Target, a reverse transcriptase domain-containing protein from Parnassius mnemosyne (possibly a single domain of it): MKLTPKHDVEHFIETNGPPLHCRACPIAPHRYEQVRKEFGNMIEQGICRPSKTLWSSPLHVVPKKNGELRVCEDYRRLNSITTPDRYPIPRVKYFTHKLSDKTTFSTIDLKRAYEQIKVRDEDIEKTAIITPMGLFEFLRMTPGLKNAGQTFQRFIHEVLD

Starting design, a 63-residue minibinder: DFILELYEGGKLVRRVPINPSDVTVYQKGNVALISKPDGELIIAVPKSQEESLKKLVEILSKR

Predicted starting complex, target first:
């Protein structure tokens, strides 16, 4: 296995039509601080930034185990106007490893893996999420964007060159 | 359906049932990456490539 740590793969968001505008979804007041902290962490990590774009998609907040919150970007409307990526997906049905050798493995967070991929500069504004705390756009690919799986496959293909 | 068997230190540690409708699988050569609906990404390689696995994990987890 050869690894190519440097890669040029970026996520493209090709759309048809003018910017989509969505209103912010209300967030229960007792959840404000957790949501604010989550976006603050993402800004500090370089995953997102404050935005002034005309684009906006709403945010939903979903409870996790033990009372933690997960922020969920709702890109359904953006995705409905995004051009599908026709990059071929490998046939999962025939994924059979006859490993005569022992295998080893690691488990990582898929979101973290997606975040290794930049959004193309001119498409960053299209990712904007409107919240009661402000408008934020994403510099890094997130799982909810259409075609993210195809982009991830291109990325993995280059890394495993 | 099929079962992915994962070994660590020569011992079977995990059996992962794979339903093709529930996962996305990427395979190149003897490397497999399996994205599960719960947000877990499993990266499996032959034991002989364990050092390369560590490097791949570093790439995919880098800030």
């Amino acid at each position: 296995m050869k690894l190519t740590p440097k890669h040029d793969v970026e996520h493209f968001i090709e759309t048809n039509g003018p910017p989509l505008h969505c209103r912010a979804c209300p967030i229960a007041p007792h959840r404000y601080e957790q949501v604010r902290k989550e976006f603050g962490n993402m800004i500090e990590q370089g995953i997102c930034r404050p935005s002034k774009t005309l684009w906006s998609s709403p945010l939903h907040v979903v409870p996790k185990k033990n009372g933690e919150l997960r922020v969920c970007e709702d890109y359904r409307r953006l995705n409905s106007i995004t051009t599908p990526d026709r990059y071929p997906i490998p046939r999962v049905k025939y994924f059979t490893h006859k490993l005569s050798d022992k295998t080893t493995f690691s488990t990582i967070d898929l979101k973290r893996a997606y975040e290794q991929i930049k959004v193309r500069d001119e498409d960053i504004e299209k990712t904007a999420i409107i919240t009661p705390m402000g408008l934020f756009e994403f510099l890094r690919m997130t799982p909810g964007l259409k075609n993210a799986g195809q982009t991830f496959q291109r990325f993995i293909h280059e890394v495993l060159d | 359906d099929f079962i992915l068997e994962l070994y660590e230190g020569g011992k079977l540690v995990r059996r992962v049932p794979i339903n093709p409708s529930d996962v996305t699988v990427y395979q190149k050569g003897n490397v497999a990456l399996i994205s599960k609906p719960d947000g877990e990404l499993i990266i499996a390689v032959p034991k002989s490539q364990e050092e390369s696995l560590k490097k791949l994990v570093e790439i995919l987890s880098k800030r």

The site comprises a target strand (Thr103 to Asp109), a helix (Gly149 to Leu160), a patch around Val92 and Phe95, and the N-terminus. The binder's fifth strand pairs with the target strand through backbone hydrogen bonds, and its sheet and helix cover the surrounding, largely nonpolar surface. All structures and binding changes described here are computed predictions, not experimental observations.

## Trial 1

When binder tyrosine 7 goes to lysine and tyrosine 26 to phenylalanine, predicted affinity rises. Tyr26, in the third strand, packs against target Gln153, whereas Phe26 also reaches target Ile89, Gly149 and Phe152. The backbone of binder Gln27 gains hydrogen bonds to target Gln153 and His157. Position 7 remains peripheral. A less polar ring may suit this surface, although neither change is tested alone. Both are carried forward.

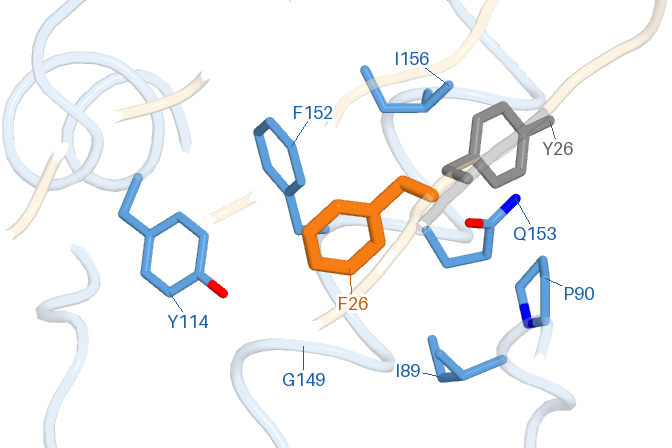
Tyrosine 26 to phenylalanine near target Ile89, Phe152 and Gln153, with the old side chain gray, the new one orange and target residues blue. In every panel, a dashed line is a polar contact in that particular model; a bond that most other predictions lack is treated as absent in the text.

## Trial 2

Swap binder phenylalanine 26 to tryptophan and alanine 44 to phenylalanine, and predicted binding ends up far weaker. No reliable pose emerges. Phe26 lies against the target helix and Ala44 grazes target Leu99, Thr104 and Phe105, so either larger ring could cause crowding. Neither change is kept.

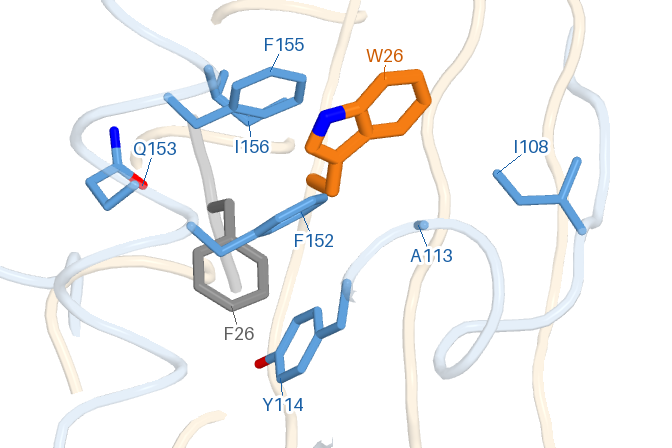
Phenylalanine 26 to tryptophan, overlaid on the earlier pose, near target Tyr114, Phe152 and Ile156.

## Trial 3

With binder arginine 14 to alanine and alanine 44 to glycine, predicted affinity stays about level. Arg14 only brushes target Thr107, and Ala14 makes no lasting contact. Position 44 remains marginal beside target Thr104 and Phe105. Neither original side chain appears to contribute much, and the best design so far is unchanged.

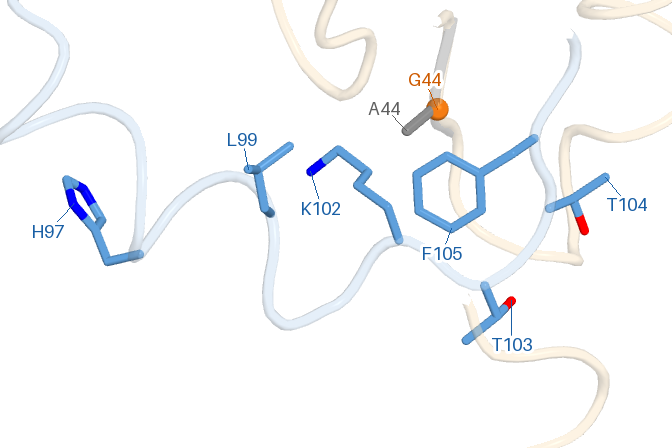
Alanine 44 to glycine beside target Lys102, Thr104 and Phe105.

## Trial 4

Relative to the best design so far, binder phenylalanine 26 to histidine, leucine 33 to alanine and isoleucine 59 to aspartate are predicted to strongly disfavor complex formation. The binder cannot be placed with confidence. Phe26 and Leu33 both cover target Phe152, and Ile59 skirts target Phe155 and Val159. Each replacement reduces nonpolar surface, a plausible cause, and none is retained.

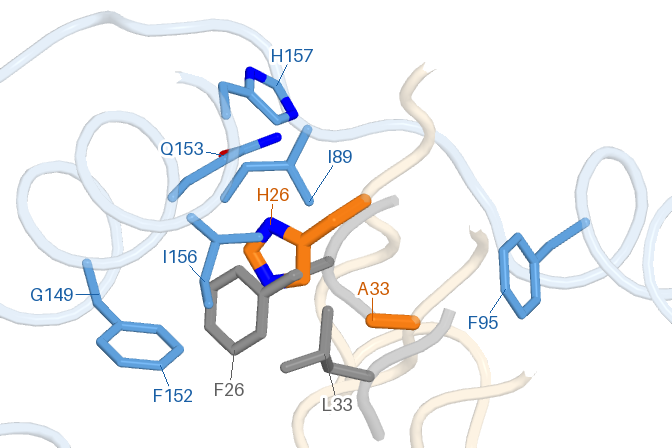
Phenylalanine 26 to histidine and leucine 33 to alanine near target Phe152, Gln153 and Ile156.

## Trial 5

When binder valine 45 goes to tyrosine and lysine 55 to isoleucine, modelled affinity falls sharply. The binding position becomes uncertain. Val45 pairs its backbone with target Thr104, and Lys55, in the helix, rests on target Leu3. A bulky ring may disturb the strand pairing, though the effects cannot be separated. Both changes are dropped.

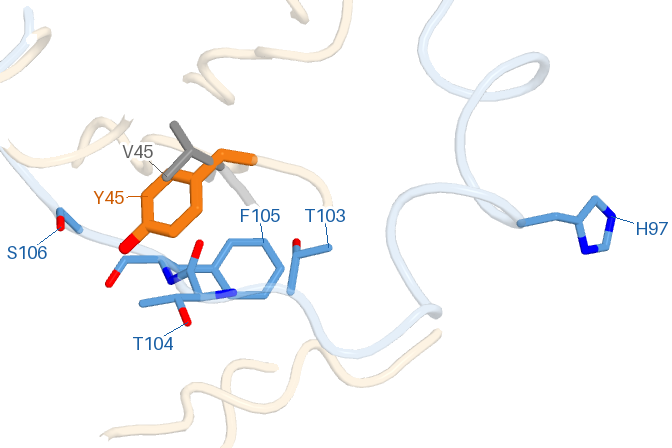
Valine 45 to tyrosine beside target Thr104, Phe105 and Ser106.

## Trial 6

Swap binder phenylalanine 2 to proline, lysine 7 to glutamine and glutamine 27 to valine, and the expected result is a much weaker binder. The pose shifts. Position 2 moves from target Val92 to Tyr94 and Phe95, Gln7 stays peripheral, and Val27 lacks the backbone hydrogen bonds to target Gln153 and His157. Since valine can form those bonds too, their loss probably reflects displacement of the strand. The changes are discarded.

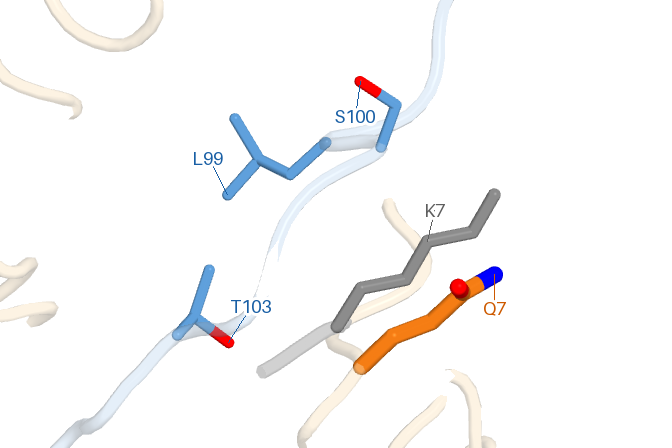
Lysine 7 to glutamine near target Leu99, Ser100 and Thr103.

## Trial 7

With binder glycine 9 to serine, leucine 41 to tyrosine and leucine 56 to glutamine, predicted affinity decreases greatly. No dependable complex is obtained. Loop residue Gly9 has no steady target contact, but Leu41 both pairs with target Ile108 and nestles among Ile108, Leu110 and Phe152, while binder Leu56 meets target Leu160. Polar groups may be costly in these hydrophobic surroundings. Nothing is carried forward.

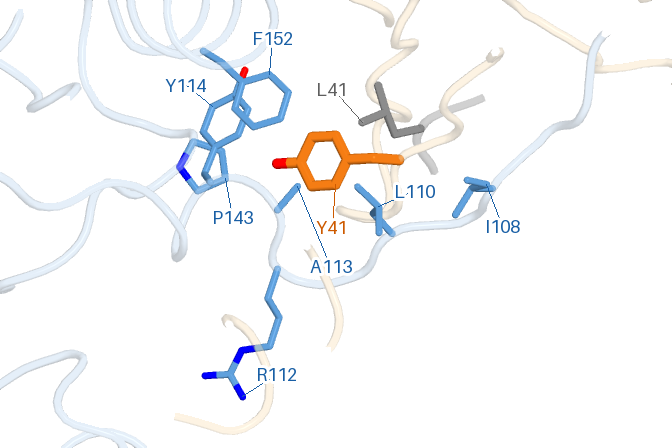
Leucine 41 to tyrosine among target Ile108, Leu110 and Phe152.

## Trial 8

Against the best design so far, binder leucine 6 to glutamine, alanine 32 to leucine and leucine 41 to alanine seem, in the model, to heavily disfavor association. The pose is unresolved. Gln6 puts a polar group where leucine covers target Phe105, Leu32 adds bulk where alanine already touches target Phe95, and Ala41 would leave space beside target Ile108 and Leu110. Any could contribute, and all are set aside.

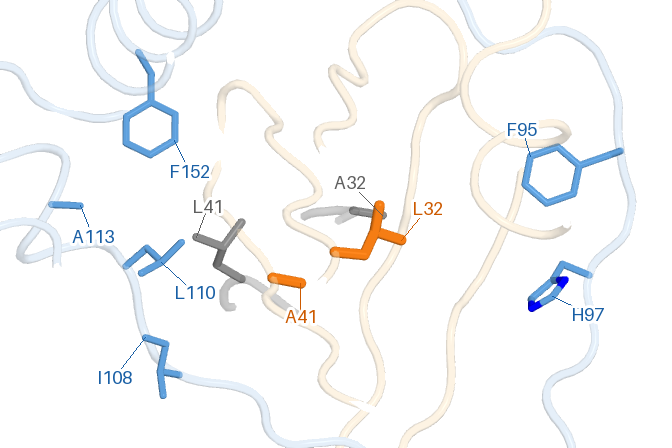
Leucine 41 to alanine and alanine 32 to leucine near target Phe95, Ile108 and Leu110.

## Trial 9

When binder leucine 4 goes to tyrosine, phenylalanine 26 to tyrosine and alanine 32 to proline, computed affinity falls. Position 4 still contacts target Leu99, and Tyr26 keeps the ring's packing while adding a hydrogen bond to target Tyr114. Pro32 trades target Phe95 for Leu99 and Lys102, and binder Leu33 loses target Phe152. Proline may distort the fourth strand enough to outweigh the new bond. None is kept.

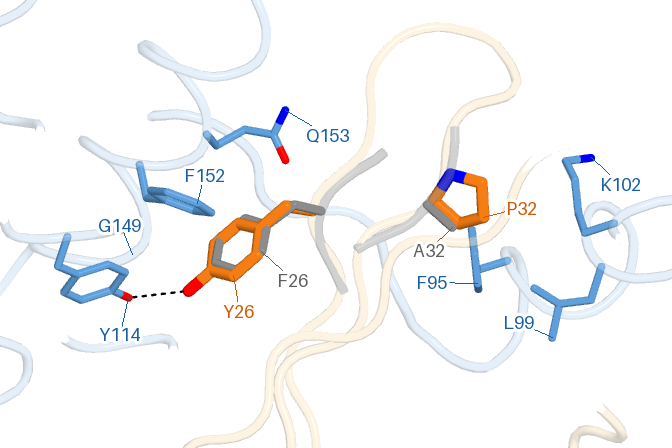
Phenylalanine 26 to tyrosine and alanine 32 to proline near target Phe95, Tyr114 and Phe152.

## Trial 10

Swap binder glutamate 8 to valine, valine 31 to phenylalanine and valine 57 to tyrosine, and predicted binding becomes far weaker. No convincing placement is found. The original residues lie against the target's Phe105, its Met1 and Leu160, and its Ile108, respectively. Rings replacing the compact valines may overfill the interface or the binder's core. The set is discarded.

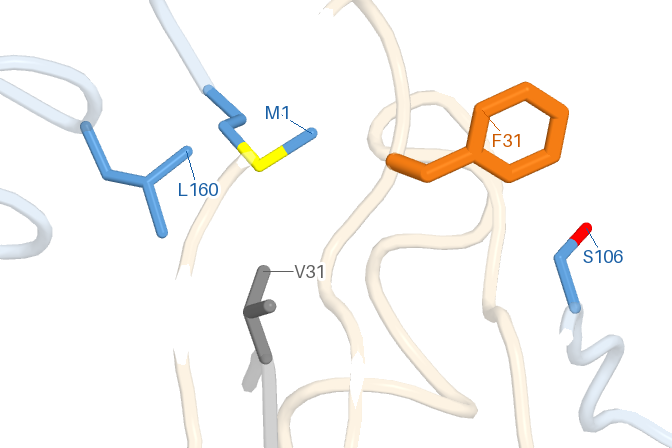
Valine 31 to phenylalanine, overlaid on the earlier pose, near target Met1, Ser106 and Leu160.

## Trial 11

With binder glutamate 5 to alanine, leucine 41 to phenylalanine and proline 46 to arginine, affinity is expected to decrease steeply. Position 5 stays off the interface. Phe41 preserves leucine's contacts and adds target Ala113. Arg46, replacing a marginal proline, forms a salt bridge with target Asp101 but approaches the like-charged Lys102. Repulsion or crowding is possible, but the contacts do not explain so large a loss. The changes are dropped.

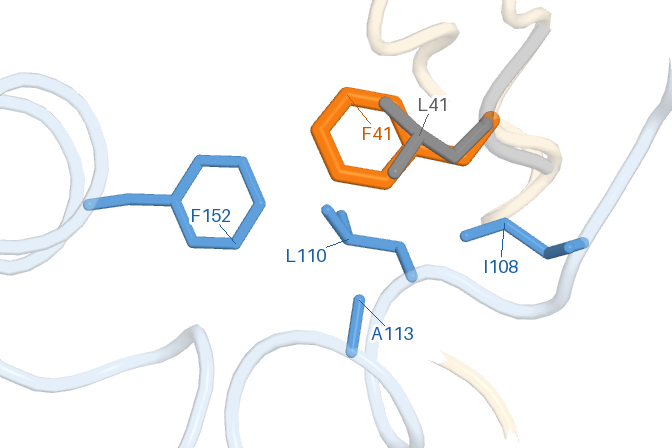
Leucine 41 to phenylalanine among target Ile108, Leu110, Ala113 and Phe152.

## Trial 12

Relative to the best design so far, binder glutamate 8 to aspartate, serine 35 to glycine and serine 52 to isoleucine are predicted to favor complex formation. The shorter Asp8 and Gly35 give up packing on target Phe105 and Leu110, respectively. In the binder helix, Ile52 keeps serine's contact with target Met1 and adds Leu3. Better hydrophobic cover of the target's N-terminus is a plausible, though unisolated, explanation. All three are carried forward.

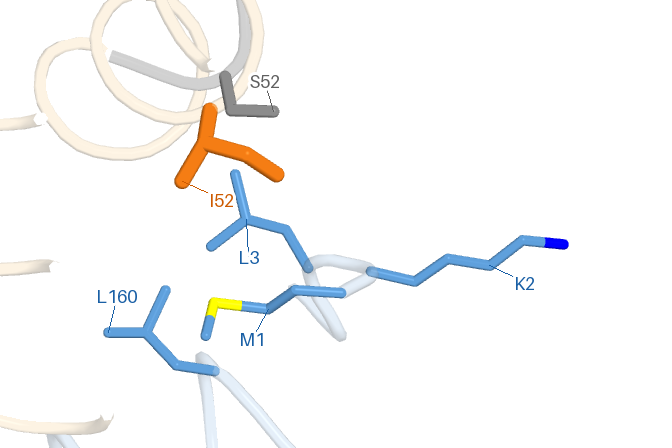
Serine 52 to isoleucine near target Met1, Leu3 and Leu160.

## Trial 13

When binder lysine 7 goes to tyrosine, serine 48 to aspartate and leucine 53 to lysine, predicted affinity falls. Tyr7 forfeits the salt bridge that Lys7 now makes with target Asp101, and position 48 remains off the interface. Lys53 keeps leucine's packing on target Thr104, Phe105 and Ser106 and adds hydrogen bonds there, which may not repay the cost of partly burying a charge. None is retained.

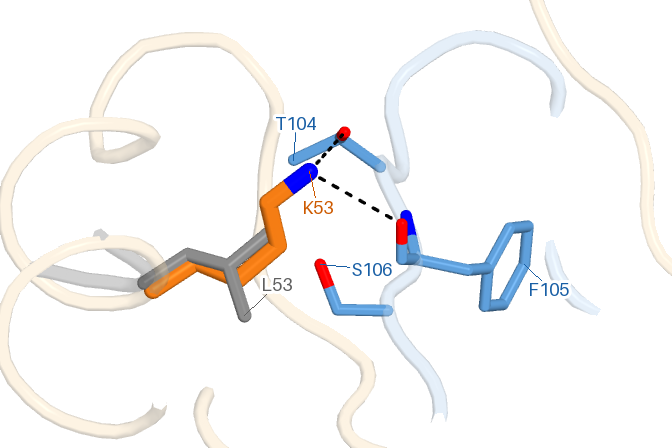
Leucine 53 to lysine against target Thr104, Phe105 and Ser106.

## Trial 14

Swap binder leucine 33 to asparagine, isoleucine 59 to glutamate and lysine 62 to arginine, and the modelled binder ends up much weaker. The pose moves. Asn33 leaves target Phe152 and Ile156, Glu59 slides from target Pro5 to Thr4 and Val159, and position 62 loses its backbone hydrogen bond to target Gln116. As in trial 4, reduced hydrophobicity at 33 and 59 is a likely cause. The changes are discarded.

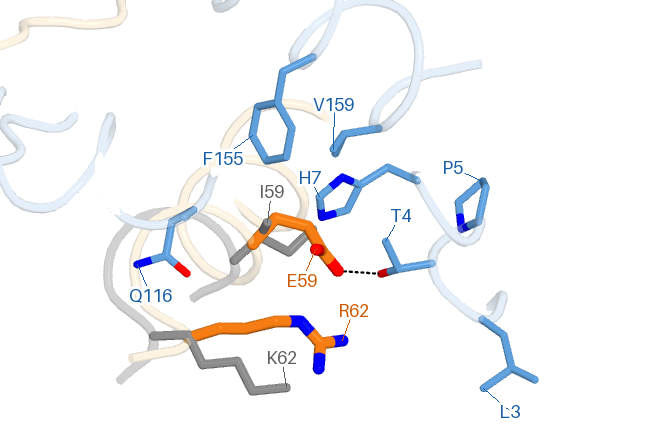
Isoleucine 59 to glutamate and lysine 62 to arginine near target Pro5, Gln116 and Val159.

## Trial 15

With binder phenylalanine 26 to isoleucine and lysine 28 to leucine, predicted affinity decreases. Ile26 retains target Phe152 and Gln153 but loses Gly149, while Leu28 adds target Ile156 to lysine's contacts with His157 and Leu160. Between them, binder Gln27 loses its backbone hydrogen bonds, suggesting that the strand sits less well on the target helix. Neither change is kept.

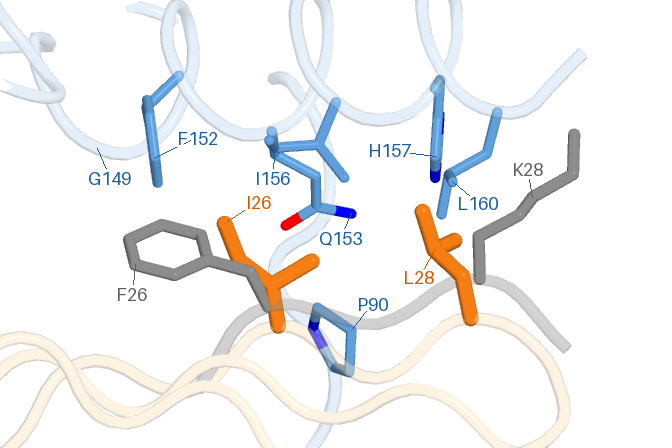
Phenylalanine 26 to isoleucine and lysine 28 to leucine along target Phe152, Gln153, Ile156 and His157.

## Trial 16

Compared with the best design so far, binder leucine 6 to isoleucine, lysine 7 to tyrosine and leucine 53 to valine are computed to strongly disfavor binding. Ile6 still packs on target Phe105, but Tyr7 again lacks the salt bridge to target Asp101. Val53 only grazes the target strand that leucine covers, probably because it is too short. All are dropped.

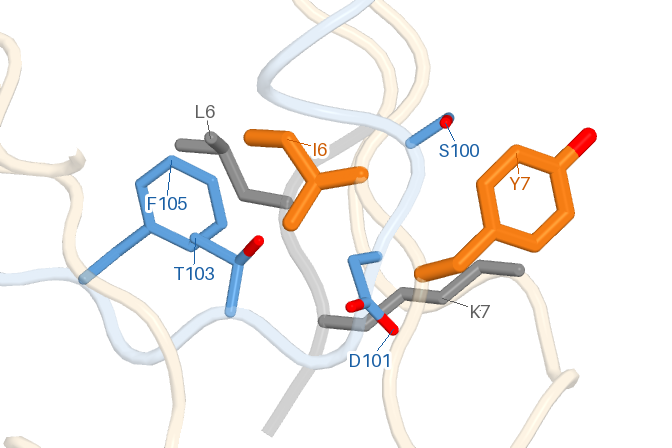
Lysine 7 to tyrosine and leucine 6 to isoleucine near target Asp101, Thr103 and Phe105.

## Trial 17

When binder valine 31 goes to tyrosine and leucine 33 to phenylalanine, predicted affinity falls. Tyr31 keeps valine's contacts with target Met1 and Leu160. Phe33 stays on target Ile156 but exchanges Phe152 for Leu160, so the rings may fit less closely than the aliphatic originals. Neither is carried forward.

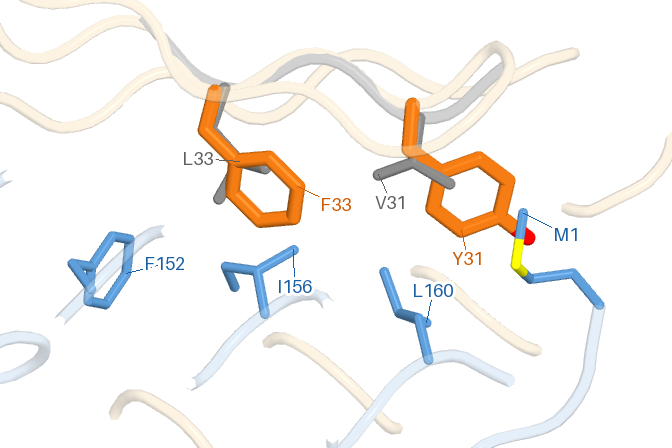
Leucine 33 to phenylalanine and valine 31 to tyrosine near target Met1, Phe152, Ile156 and Leu160.

## Final design

The best design overall comes from trial 12: DFILELKDGGKLVRRVPINPSDVTVFQKGNVALIGKPDGELIIAVPKSQEEILKKLVEILSKR

It carries tyrosine 7 to lysine, glutamate 8 to aspartate, tyrosine 26 to phenylalanine, serine 35 to glycine and serine 52 to isoleucine. It is predicted to bind far better than the starting design, with a confidently modelled interface.

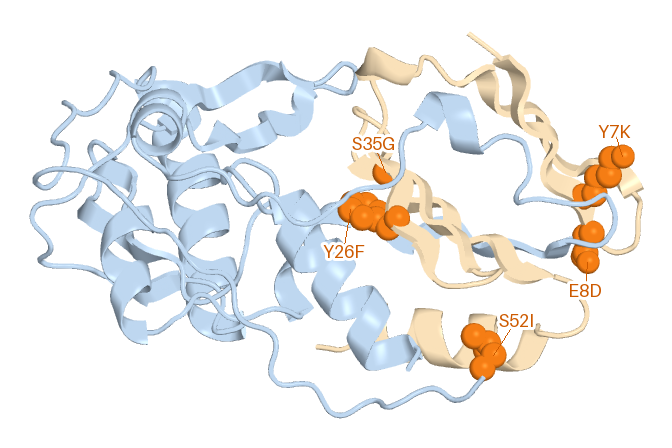
The final complex, with the target pale blue, the binder pale orange and side chains that differ from the start as orange spheres.

## What the target wants

The predictions favor backbone pairing of binder Gly39, Leu41, Ile43, Val45 and Lys47 with target Leu110, Ile108, Ser106, Thr104 and Lys102, supported by backbone hydrogen bonds from binder Gln27 to the target helix. Around this framework they favor closely fitted nonpolar side chains: phenylalanine at binder position 26 and leucines at 33, 41 and 60 around target Phe152, leucines at 6 and 53 on target Phe105, and isoleucine at 52 on target Met1 and Leu3. At the edge, binder Lys7 complements target Asp101.

Since changes come in groups, the preferences at individual positions are inferences. The predictions weigh against polar or smaller residues at binder positions 33, 41, 53 and 59, rings at 31, 33, 41, 44, 45 and 57, and prolines introduced into the strands. Added hydrogen bonds or salt bridges do not by themselves ensure better predicted binding.